# Side-chain edits to a minibinder against a bacterial NUDIX hydrolase

The target is a bacterial NUDIX hydrolase, or possibly one domain of it: MSLPVRFNIRVYGLLINRKRELLIVHESINDFHFTKFPGGGMELGEGTIDCLKREFREELKLNIEVGEHFYTTDFYQPSAFKANDQLVSIYYFVHAEKEHDSFADHTEESESKVATMKFEWVPLDSLSKDMLTFPIDKIVCDQLLKSLN

The starting design is a three-helix minibinder of 76 residues: MKVEDMSAEEIEEELIELIDALKENGQDEDAADELEDFMENAKASLKARGEKSKEIRRLIRIIESMQDFLDQAARN

Predicted starting complex, target first:
């Protein structure tokens, strides 16, 4: 079995508002449903912080300040379906200067016949790893909840 | 047809067909490879088209979201 030939670096933001609610993203692509933290793949020519600012601007139309690093995967993770890729997932706390609730009103404009993207503020008291689809996000959710107690 | 000759609508239609094929074949490795190859080519083509319409930006986001799924989903 061959080894991966490239790293796929992914960067995500933990955005918690003043009401102690965490932002998560519900996506549906042609009946594939998943819930994850906002973020995405790092491109050549940018660092992790630049990547995260770009992703939030693209996905949420939101300018953020990137705060403290929280978690980086510390185990070998091959891509589930792309055999040549090995993943590294990096999570930061992020902060927004604008009123957080405003971008939730715009999710309906992003819908297409193929895909939907909806944002939800989840109270930390109600947050459970089972709300997240991907195994890495579940790990991060558990670590976050432990760190806040 | 080469991806650079496809309209955004044609790219979306092909994306739907490849995603459907992935589901119908039980998330088979060959179907996933075909979908990923198409998505990489389509994303590169869409990004090269200069200032992007609302439709093109949305399609790039859809592709990136599907790539997230293919990378991170638990495989059965």
């Amino acid at each position: 079995m061959s080894l991966p030939v490239r790293f796929n670096i992914r960067v995500y933001g933990l955005l918690i508002n003043r009401k102690r609610e965490l932002l998560i993203v519900h996506e549906s692509i042609n009946d594939f449903h998943f819930t994850k933290f906002p973020g995405g793949g790092m491109e050549l020519g940018e660092g992790t912080i630049d990547c995260l600012k770009r992703e939030f601007r693209e996905e949420l139309k939101l300018n953020i300040e990137v705060g403290e690093h929280f978690y980086t995967t510390d185990f070998y993770q091959p891509s589930a379906f792309k055999a040549n890729d090995q993943l590294v997932s990096i999570y930061y706390f992020v902060h927004a200067e604008k009123e957080h609730d405003s971008f939730a009103d715009h999710t309906e404009e992003s819908e297409s016949k193929v895909a939907t993207m909806k944002f939800e503020w989840v109270p930390l008291d109600s947050l459970s790893k089972d709300m997240l689809t991907f195994p890495i996000d579940k790990i991060v959710c558990d670590q976050l909840l432990k760190s806040l107690n | 047809m080469k991806v650079e000759d496809m309209s955004a609508e044609e790219i979306e239609e092909e994306l739907i067909e490849l995603i459907d094929a992935l589901k119908e074949n039980g998330q088979d490795e060959d179907a996933a490879d075909e979908l990923e190859d198409f998505m990489e080519n389509a994303k590169a083509s869409l990004k090269a088209r200069g200032e992007k319409s609302k439709e093109i930006r949305r399609l790039i986001r859809i592709i990136e979201s599907m790539q997230d799924f293919l990378d991170q989903a638990a495989r059965n």

The site on the target combines hydrophobic strand residues (Ile29, Phe32, Phe34) with charged ones (Arg10, Glu27, Lys36). Around them lie loops bearing Phe81 and Phe134, and the segment from Glu108 to Met117. The starting binder engages this surface mainly through helix 3, with support from helices 1 and 2. All structures and binding effects described here are inferred by computation, not observed in experiments.

## 1. I62V

Binder Ile62, in helix 3, rests against target Ile29 and Ala115. Shortened to valine, it gives a mutant that ranks about level with the starting design, which remains the current lead. Val62 keeps only the Ala115 contact, suggesting that reaching Ile29 from here is dispensable.

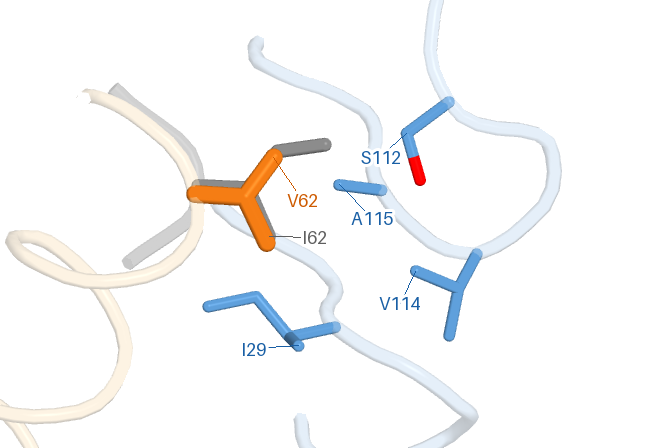
I62V, with the old side chain in gray, the new one in orange, and target residues including Ile29 and Ala115 in blue. Only one of the repeated predictions is pictured each time, with dashes for its possible hydrogen bonds; the discussion ignores those that don't recur across predictions.

## 2. D71E

Binder Asp71, in helix 3, forms a salt bridge with target Arg10 and hydrogen bonds with Asn8, Ser79 and Ala80. Glutamate leaves predicted binding essentially unchanged and is not kept. Of those bonds only the one to Asn8 survives, so the others appear to contribute little overall.

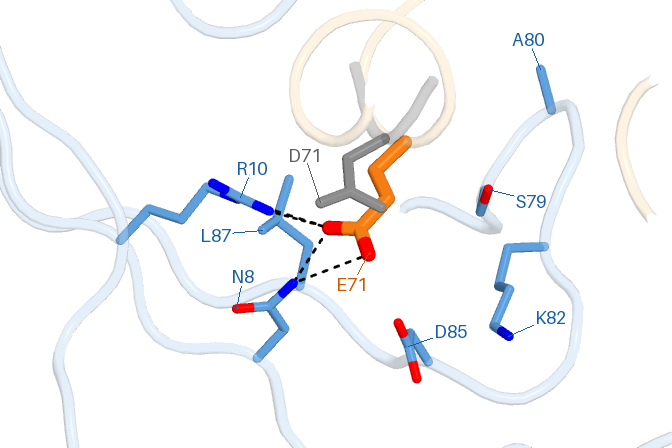
D71E beside target Asn8, Arg10, Ser79 and Asp85.

## 3. D68W

Binder Asp68, in helix 3, pairs with target Arg10 and Lys36. Tryptophan here is predicted to weaken binding. The ring lies against both residues, as well as target Tyr12 and Phe134, but this packing probably cannot replace a negative charge between two basic side chains.

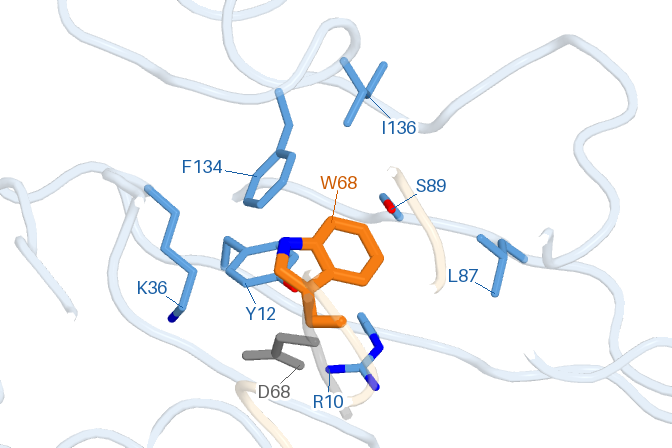
D68W among target Arg10, Tyr12, Lys36 and Phe134.

## 4. S65T/L70P/D71E

In binder helix 3, Ser65 hydrogen-bonds to target Glu27, Leu70 meets target Phe81 through backbone and side chain, and Asp71 pairs with target Arg10. The mutant ranks worse. It adopts a different pose, with Thr65 against target Phe34, Lys36 and Phe134, Pro70 against target Ala80, and Glu71 disengaged. Proline may distort the helix, although its effect is not isolated.

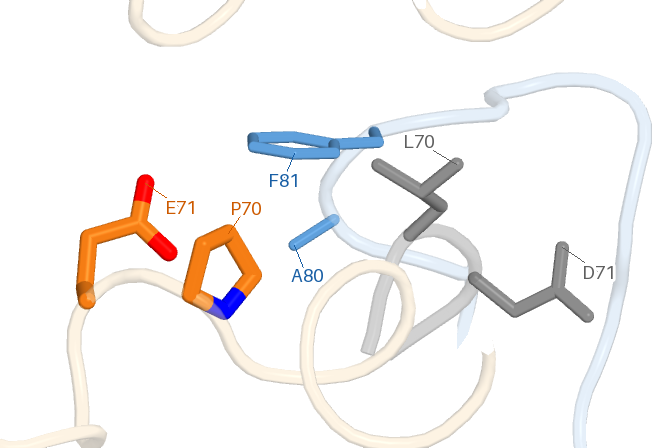
D71E and L70P with target Ala80 and Phe81, the old binder superimposed on the new pose.

## 5. R61Y/S65V/L70Y

Along helix 3, binder Arg61, Ser65 and Leu70 contact target Glu59, Glu27 and Phe81, respectively. By the model, this mutant is less likely to bind. The pose shifts: Tyr61 bonds to target Glu27, Val65 meets target Ile29, Phe34 and Lys36, and Tyr70 stays on Phe81. Lost salt bridges from helix 2 to target Lys82 and Glu43 may contribute.

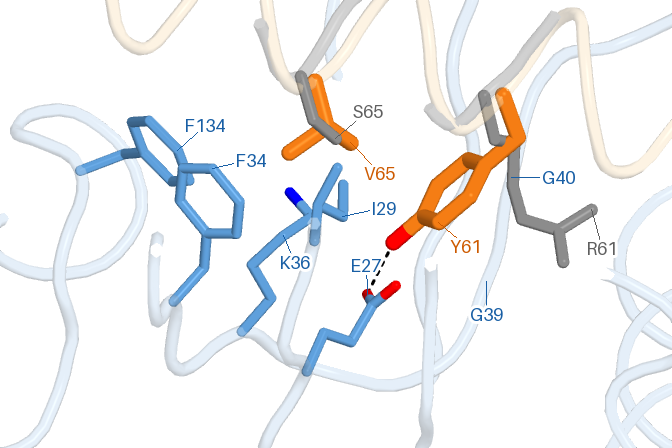
S65V and R61Y near target Glu27, Phe34 and Lys36, the old binder superimposed on the new pose.

## 6. E36L/D68N/L70K

Binder Glu36, in helix 2, pairs with target Lys82, while Asp68 bridges target Arg10 and Lys36 and Leu70 covers target Phe81. The mutant is expected to be a far weaker binder. It cannot be placed reliably, so its contacts are unknown. Removing two acids and adding a lysine plausibly suits these basic target residues poorly.

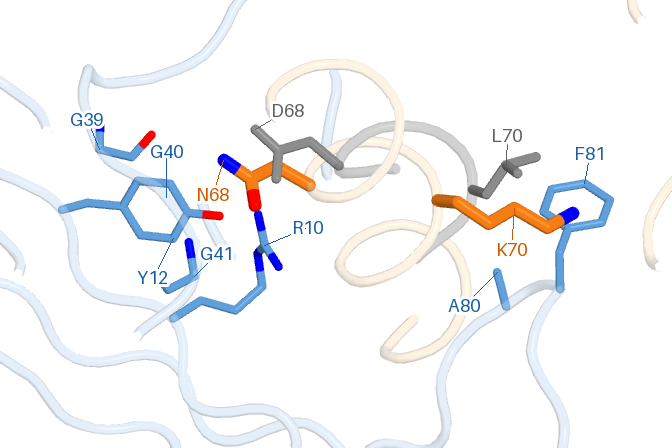
D68N and L70K laid onto the earlier design's pose, near target Arg10, Tyr12 and Phe81.

## 7. I16V/R57E/R75Y

Binder Ile16, in helix 1, touches target Val114; Arg57, in helix 3, has no stable partner; and Arg75, in the terminal loop, bonds to the backbone of target Ala80. The ranking barely moves, and the edits are dropped. Val16 now meets target Lys113, Tyr75 meets target Phe81, and Glu57 stays free. The effects may be small or may cancel.

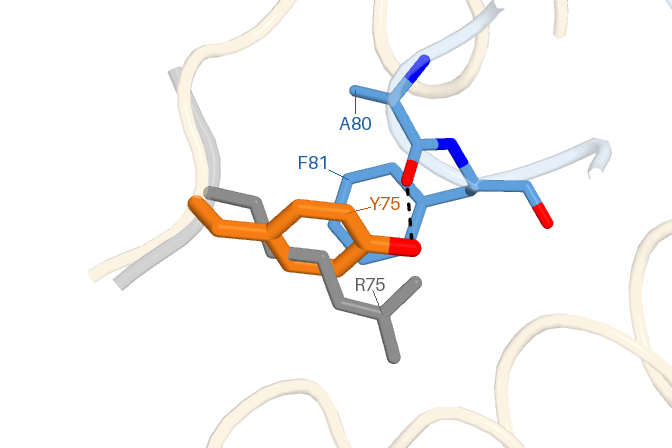
R75Y beside target Ala80 and Phe81.

## 8. F69V

Binder Phe69, in helix 3, sits among target Phe32, Phe34 and Phe134. The valine mutant is comparable by the score, leaving the starting design as the current lead. Val69 reaches only Phe34, and the contacts do not explain why losing so much aromatic packing is tolerated.

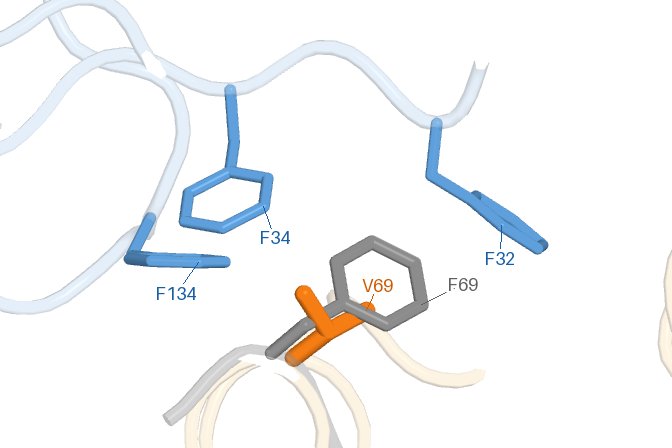
F69V facing target Phe32, Phe34 and Phe134.

## 9. R58L

Binder Arg58, early in helix 3, touches and hydrogen-bonds to target Ser112. The edit is predicted to strengthen binding, and this mutant becomes the current lead. Leu58 settles against target Ala115, Thr116 and Met117, while a shift in pose brings binder Leu15 and Ile16 onto target Ile29. A nonpolar side chain probably fits this strand surface better than a long, charged one.

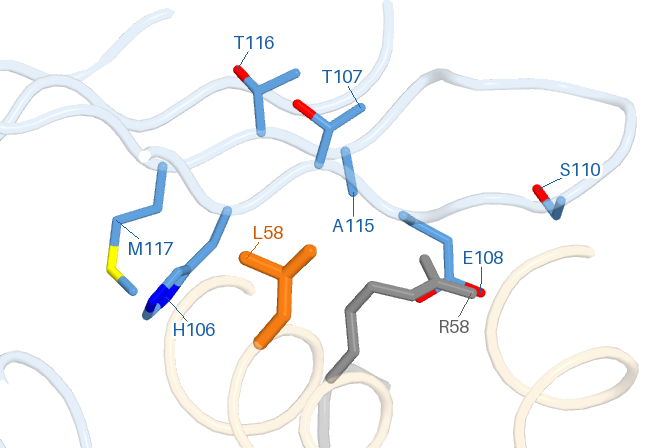
R58L beside target Ala115, Thr116 and Met117.

## 10. L58R/R61K/R75L

In the current lead, Leu58 lies along target Ala115 to Met117, Arg61 pairs with target Glu27, and Arg75 touches target Ala80. The mutant is inferior by the score. In a shifted pose, Arg58 only grazes target Ser112, Lys61 pairs with target Glu55, Glu58 and Glu59, and Leu75 meets target Gln77 and Pro135. Losing the Leu58 packing probably accounts for part of the decline.

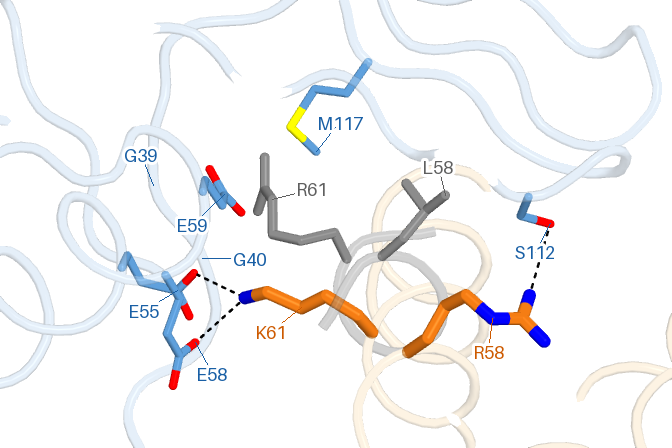
R61K and L58R near target Glu55, Glu58, Glu59 and Ser112.

## 11. A32I/K47S/L70Y

Binder Ala32, in helix 2, and Leu70 both contact target Phe81, while Lys47, also in helix 2, brushes target Glu43. This combination ranks far worse. Ile32 and Ser47 make no lasting contact, and Tyr70 remains on Phe81 while binder Gln27 leaves it. Larger side chains may crowd that region, but no single edit can be blamed.

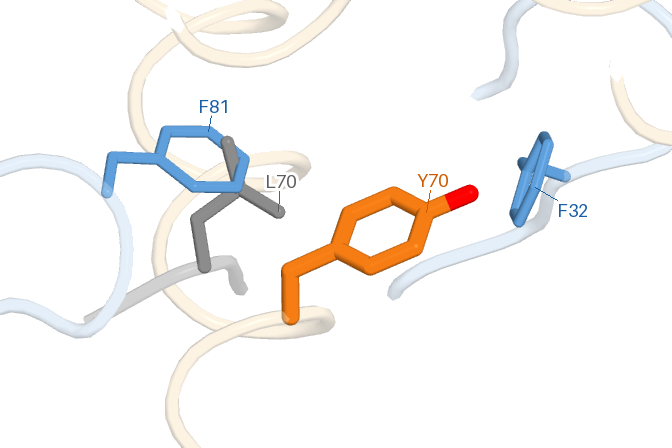
L70Y with target Phe32 and Phe81.

## 12. I16V

Binder Ile16 now contacts target Ile29, Asn30 and Val114. The valine mutant is expected to be a stronger binder and becomes the current lead, carrying I16V/R58L. Val16 keeps Ile29 and Val114 but releases Asn30, and binder Lys47 settles against target Glu43. The smaller residue may suit the shifted pose; in mutant 7, a different background or the accompanying edits could have hidden any benefit.

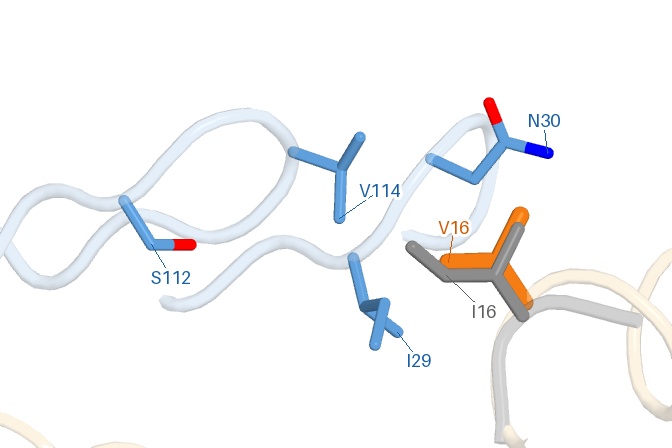
I16V beside target Ile29, Asn30 and Val114.

## 13. A74E

Binder Ala74, in the terminal loop, makes marginal contact with target Ala80. By the model, the mutant is about as likely to bind, and it is not retained. Glu74 only skims target Gln77, Ala80 and Pro135, consistent with a peripheral position.

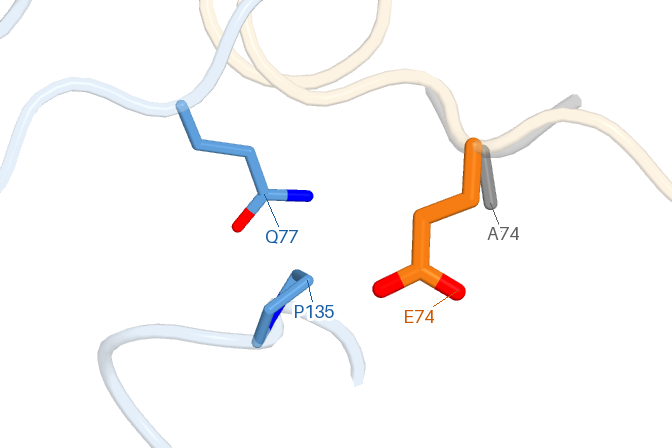
A74E near target Gln77 and Pro135.

## 14. E9Q/D28K/S65R

Binder Glu9, in helix 1, pairs with target Lys113; loop residue Asp28 grazes target Phe81; and Ser65 hydrogen-bonds to target Glu27 and Lys36. Together the edits are predicted to weaken binding greatly. Gln9 and Lys28 are disengaged, while Arg65 pairs with Glu27 and extends to target Thr116 and Met117. Its bulk may drive the accompanying shift in pose, which takes binder Leu15 and Val16 off target Ile29.

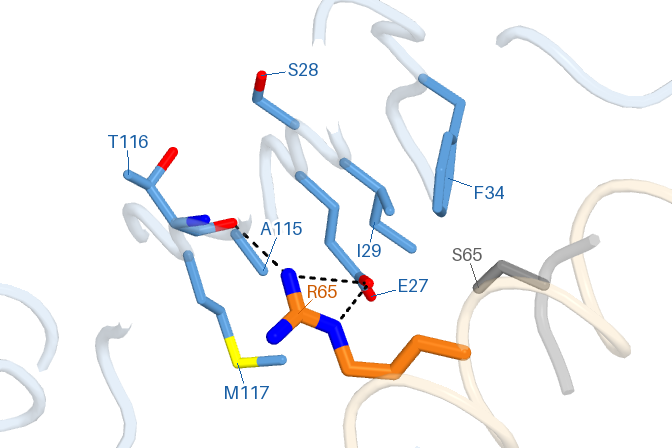
S65R among target Glu27, Phe34, Thr116 and Met117.

## 15. E9K/E36R/A73L

Binder Glu9 pairs with target Lys113, Glu36 lies near the like-charged target Asp85, and Ala73, ending helix 3, contacts target Ala80 and Phe81. The mutant is superior by the score, and all three edits join the current lead. Lys9 has no stable partner, Arg36 bonds to the backbone of target Lys82 and touches Ala83, and Leu73 covers target Thr133, Phe134 and Pro135. Relief of repulsion and added hydrophobic packing are both plausible causes, and cannot be separated.

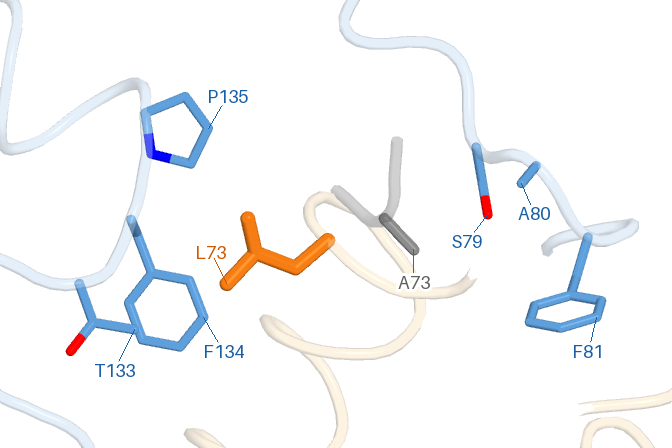
A73L with target Phe81, Thr133, Phe134 and Pro135.

## 16. E29Q/L58R/A74P

Binder Glu29, in helix 2, and Ala74 now both touch target Phe81, while Leu58 rests on target Glu109, Ser110 and Ala115. The model makes this mutant far less likely to bind. Gln29 keeps Phe81 and adds target Lys82, but Arg58 and Pro74 scarcely reach the target, and binder Val16 and Ile19 leave target Ile29. The loss of Leu58 is a likely contributor.

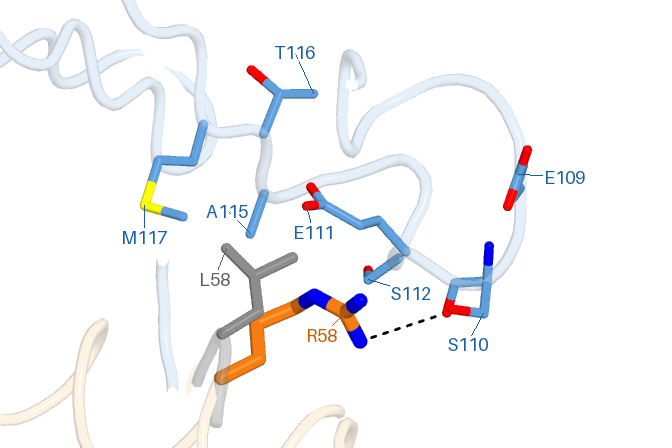
L58R near target Glu109, Ser110, Ser112 and Ala115.

## 17. I19L/E29Q/S65G

Binder Ile19, in helix 1, lies against target Ile29 and Phe32, Glu29 touches target Phe81, and Ser65 bonds to target Glu27 and Lys36. The mutant is far inferior by the score. Leu19 keeps the same partners and Gln29 bonds to the Phe81 backbone, but Gly65 makes only glancing contact. Glycine lacks the serine hydroxyl and favors helices poorly, making it a plausible, though unisolated, cause.

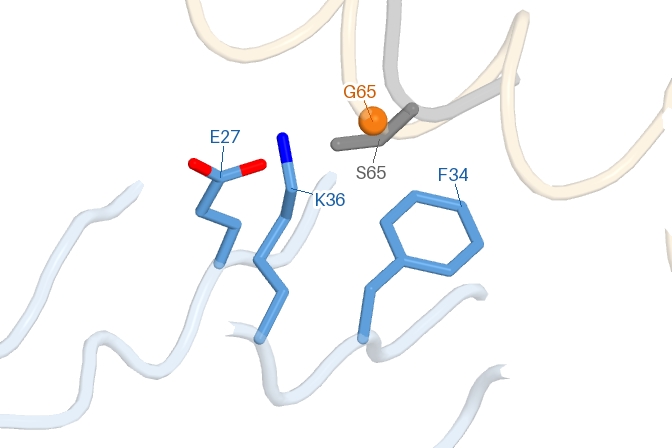
S65G facing target Glu27, Phe34 and Lys36.

## 18. K23F

Binder Lys23, in helix 1, forms a salt bridge with target Asp31 and leans on target Phe32. Phenylalanine is predicted to weaken binding sharply. It preserves the Phe32 contact but cannot pair with Asp31, which suggests that the charge matters. Binder Glu29 and Glu55 also lose contacts elsewhere.

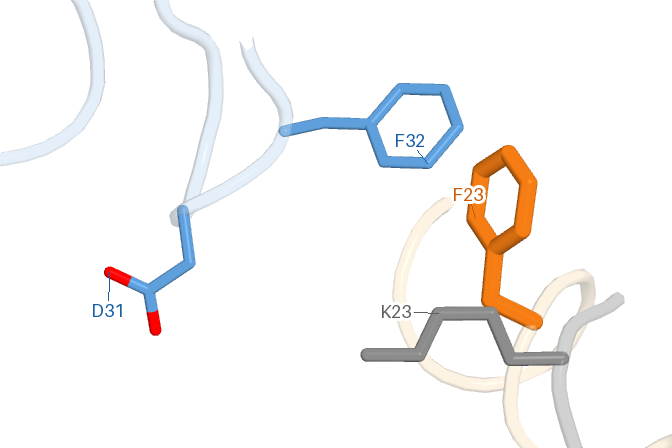
K23F beside target Asp31 and Phe32.

## 19. L58R

Binder Leu58, seated against target Glu109, Ser110 and Ala115, is here changed alone. The mutant ranks far worse. Arg58 touches Ala115 and bonds to its backbone but loses the other partners, and hydrogen bonds from elsewhere in the binder to target Ser110 and Asn84 disappear. Leucine thus appears to help seat the wider interface, in agreement with mutants 9, 10 and 16.

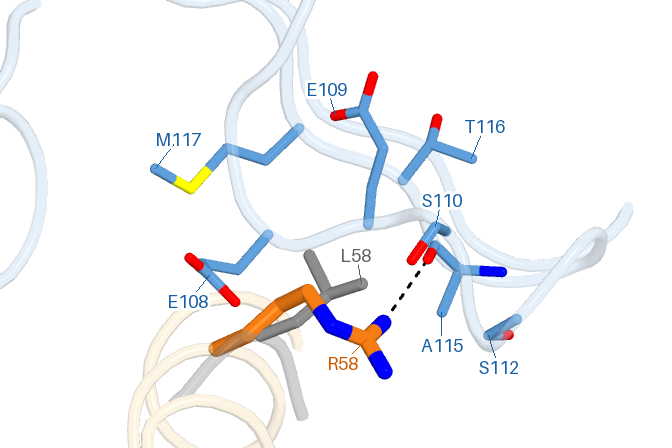
L58R among target Glu109, Ser110, Ala115 and Met117.

## The final design and what the target favors

The best design is mutant 15, which carries E9K/I16V/E36R/R58L/A73L and ranks far better than the start, with a confidently predicted interface: MKVEDMSAKEIEEELVELIDALKENGQDEDAADELRDFMENAKASLKARGEKSKEIRLLIRIIESMQDFLDQLARN

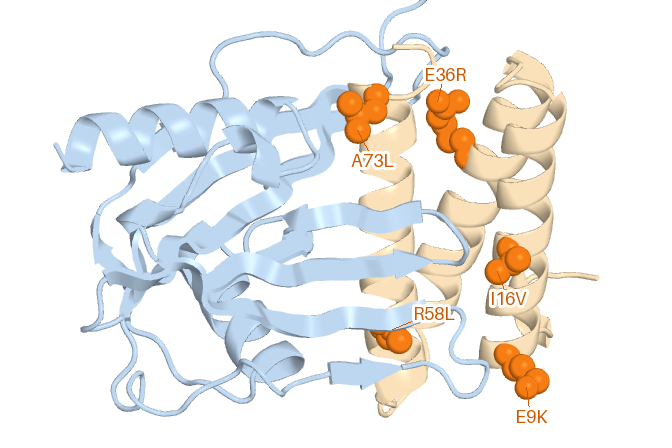
The final complex, with the target in pale blue, the binder in pale orange, and side chains that differ from the start as orange spheres.

The predictions favor a binder whose helix 3 is polar at the center of the site and hydrophobic toward either end. The best-supported choice is leucine rather than arginine at position 58, against the target segment around Ala115. At the center, binder Asp68 supplies a negative charge for target Arg10 and Lys36, and Ser65 offers a small hydroxyl group to target Glu27 and Lys36. Farther along, binder Leu70 covers target Phe81 and Leu73 covers the target's Phe134 loop. Every mutant that replaces Ser65 or Leu70 ranks worse, although each also carries other edits.

On helix 1, the predictions favor a compact valine at position 16 against target Ile29 and a lysine at 23 opposite target Asp31. On helix 2, Arg36 appears to suit the loop around target Lys82, although its benefit is seen only jointly with Lys9 and Leu73. Binder positions 62, 69, 71 and 74 each tolerate the edit tested alone there. The changes to avoid are arginine at 58, aromatic replacements for the charges at 23 and 68 and, less certainly, proline within helix 3 or extra bulk at 32, 65 and 70.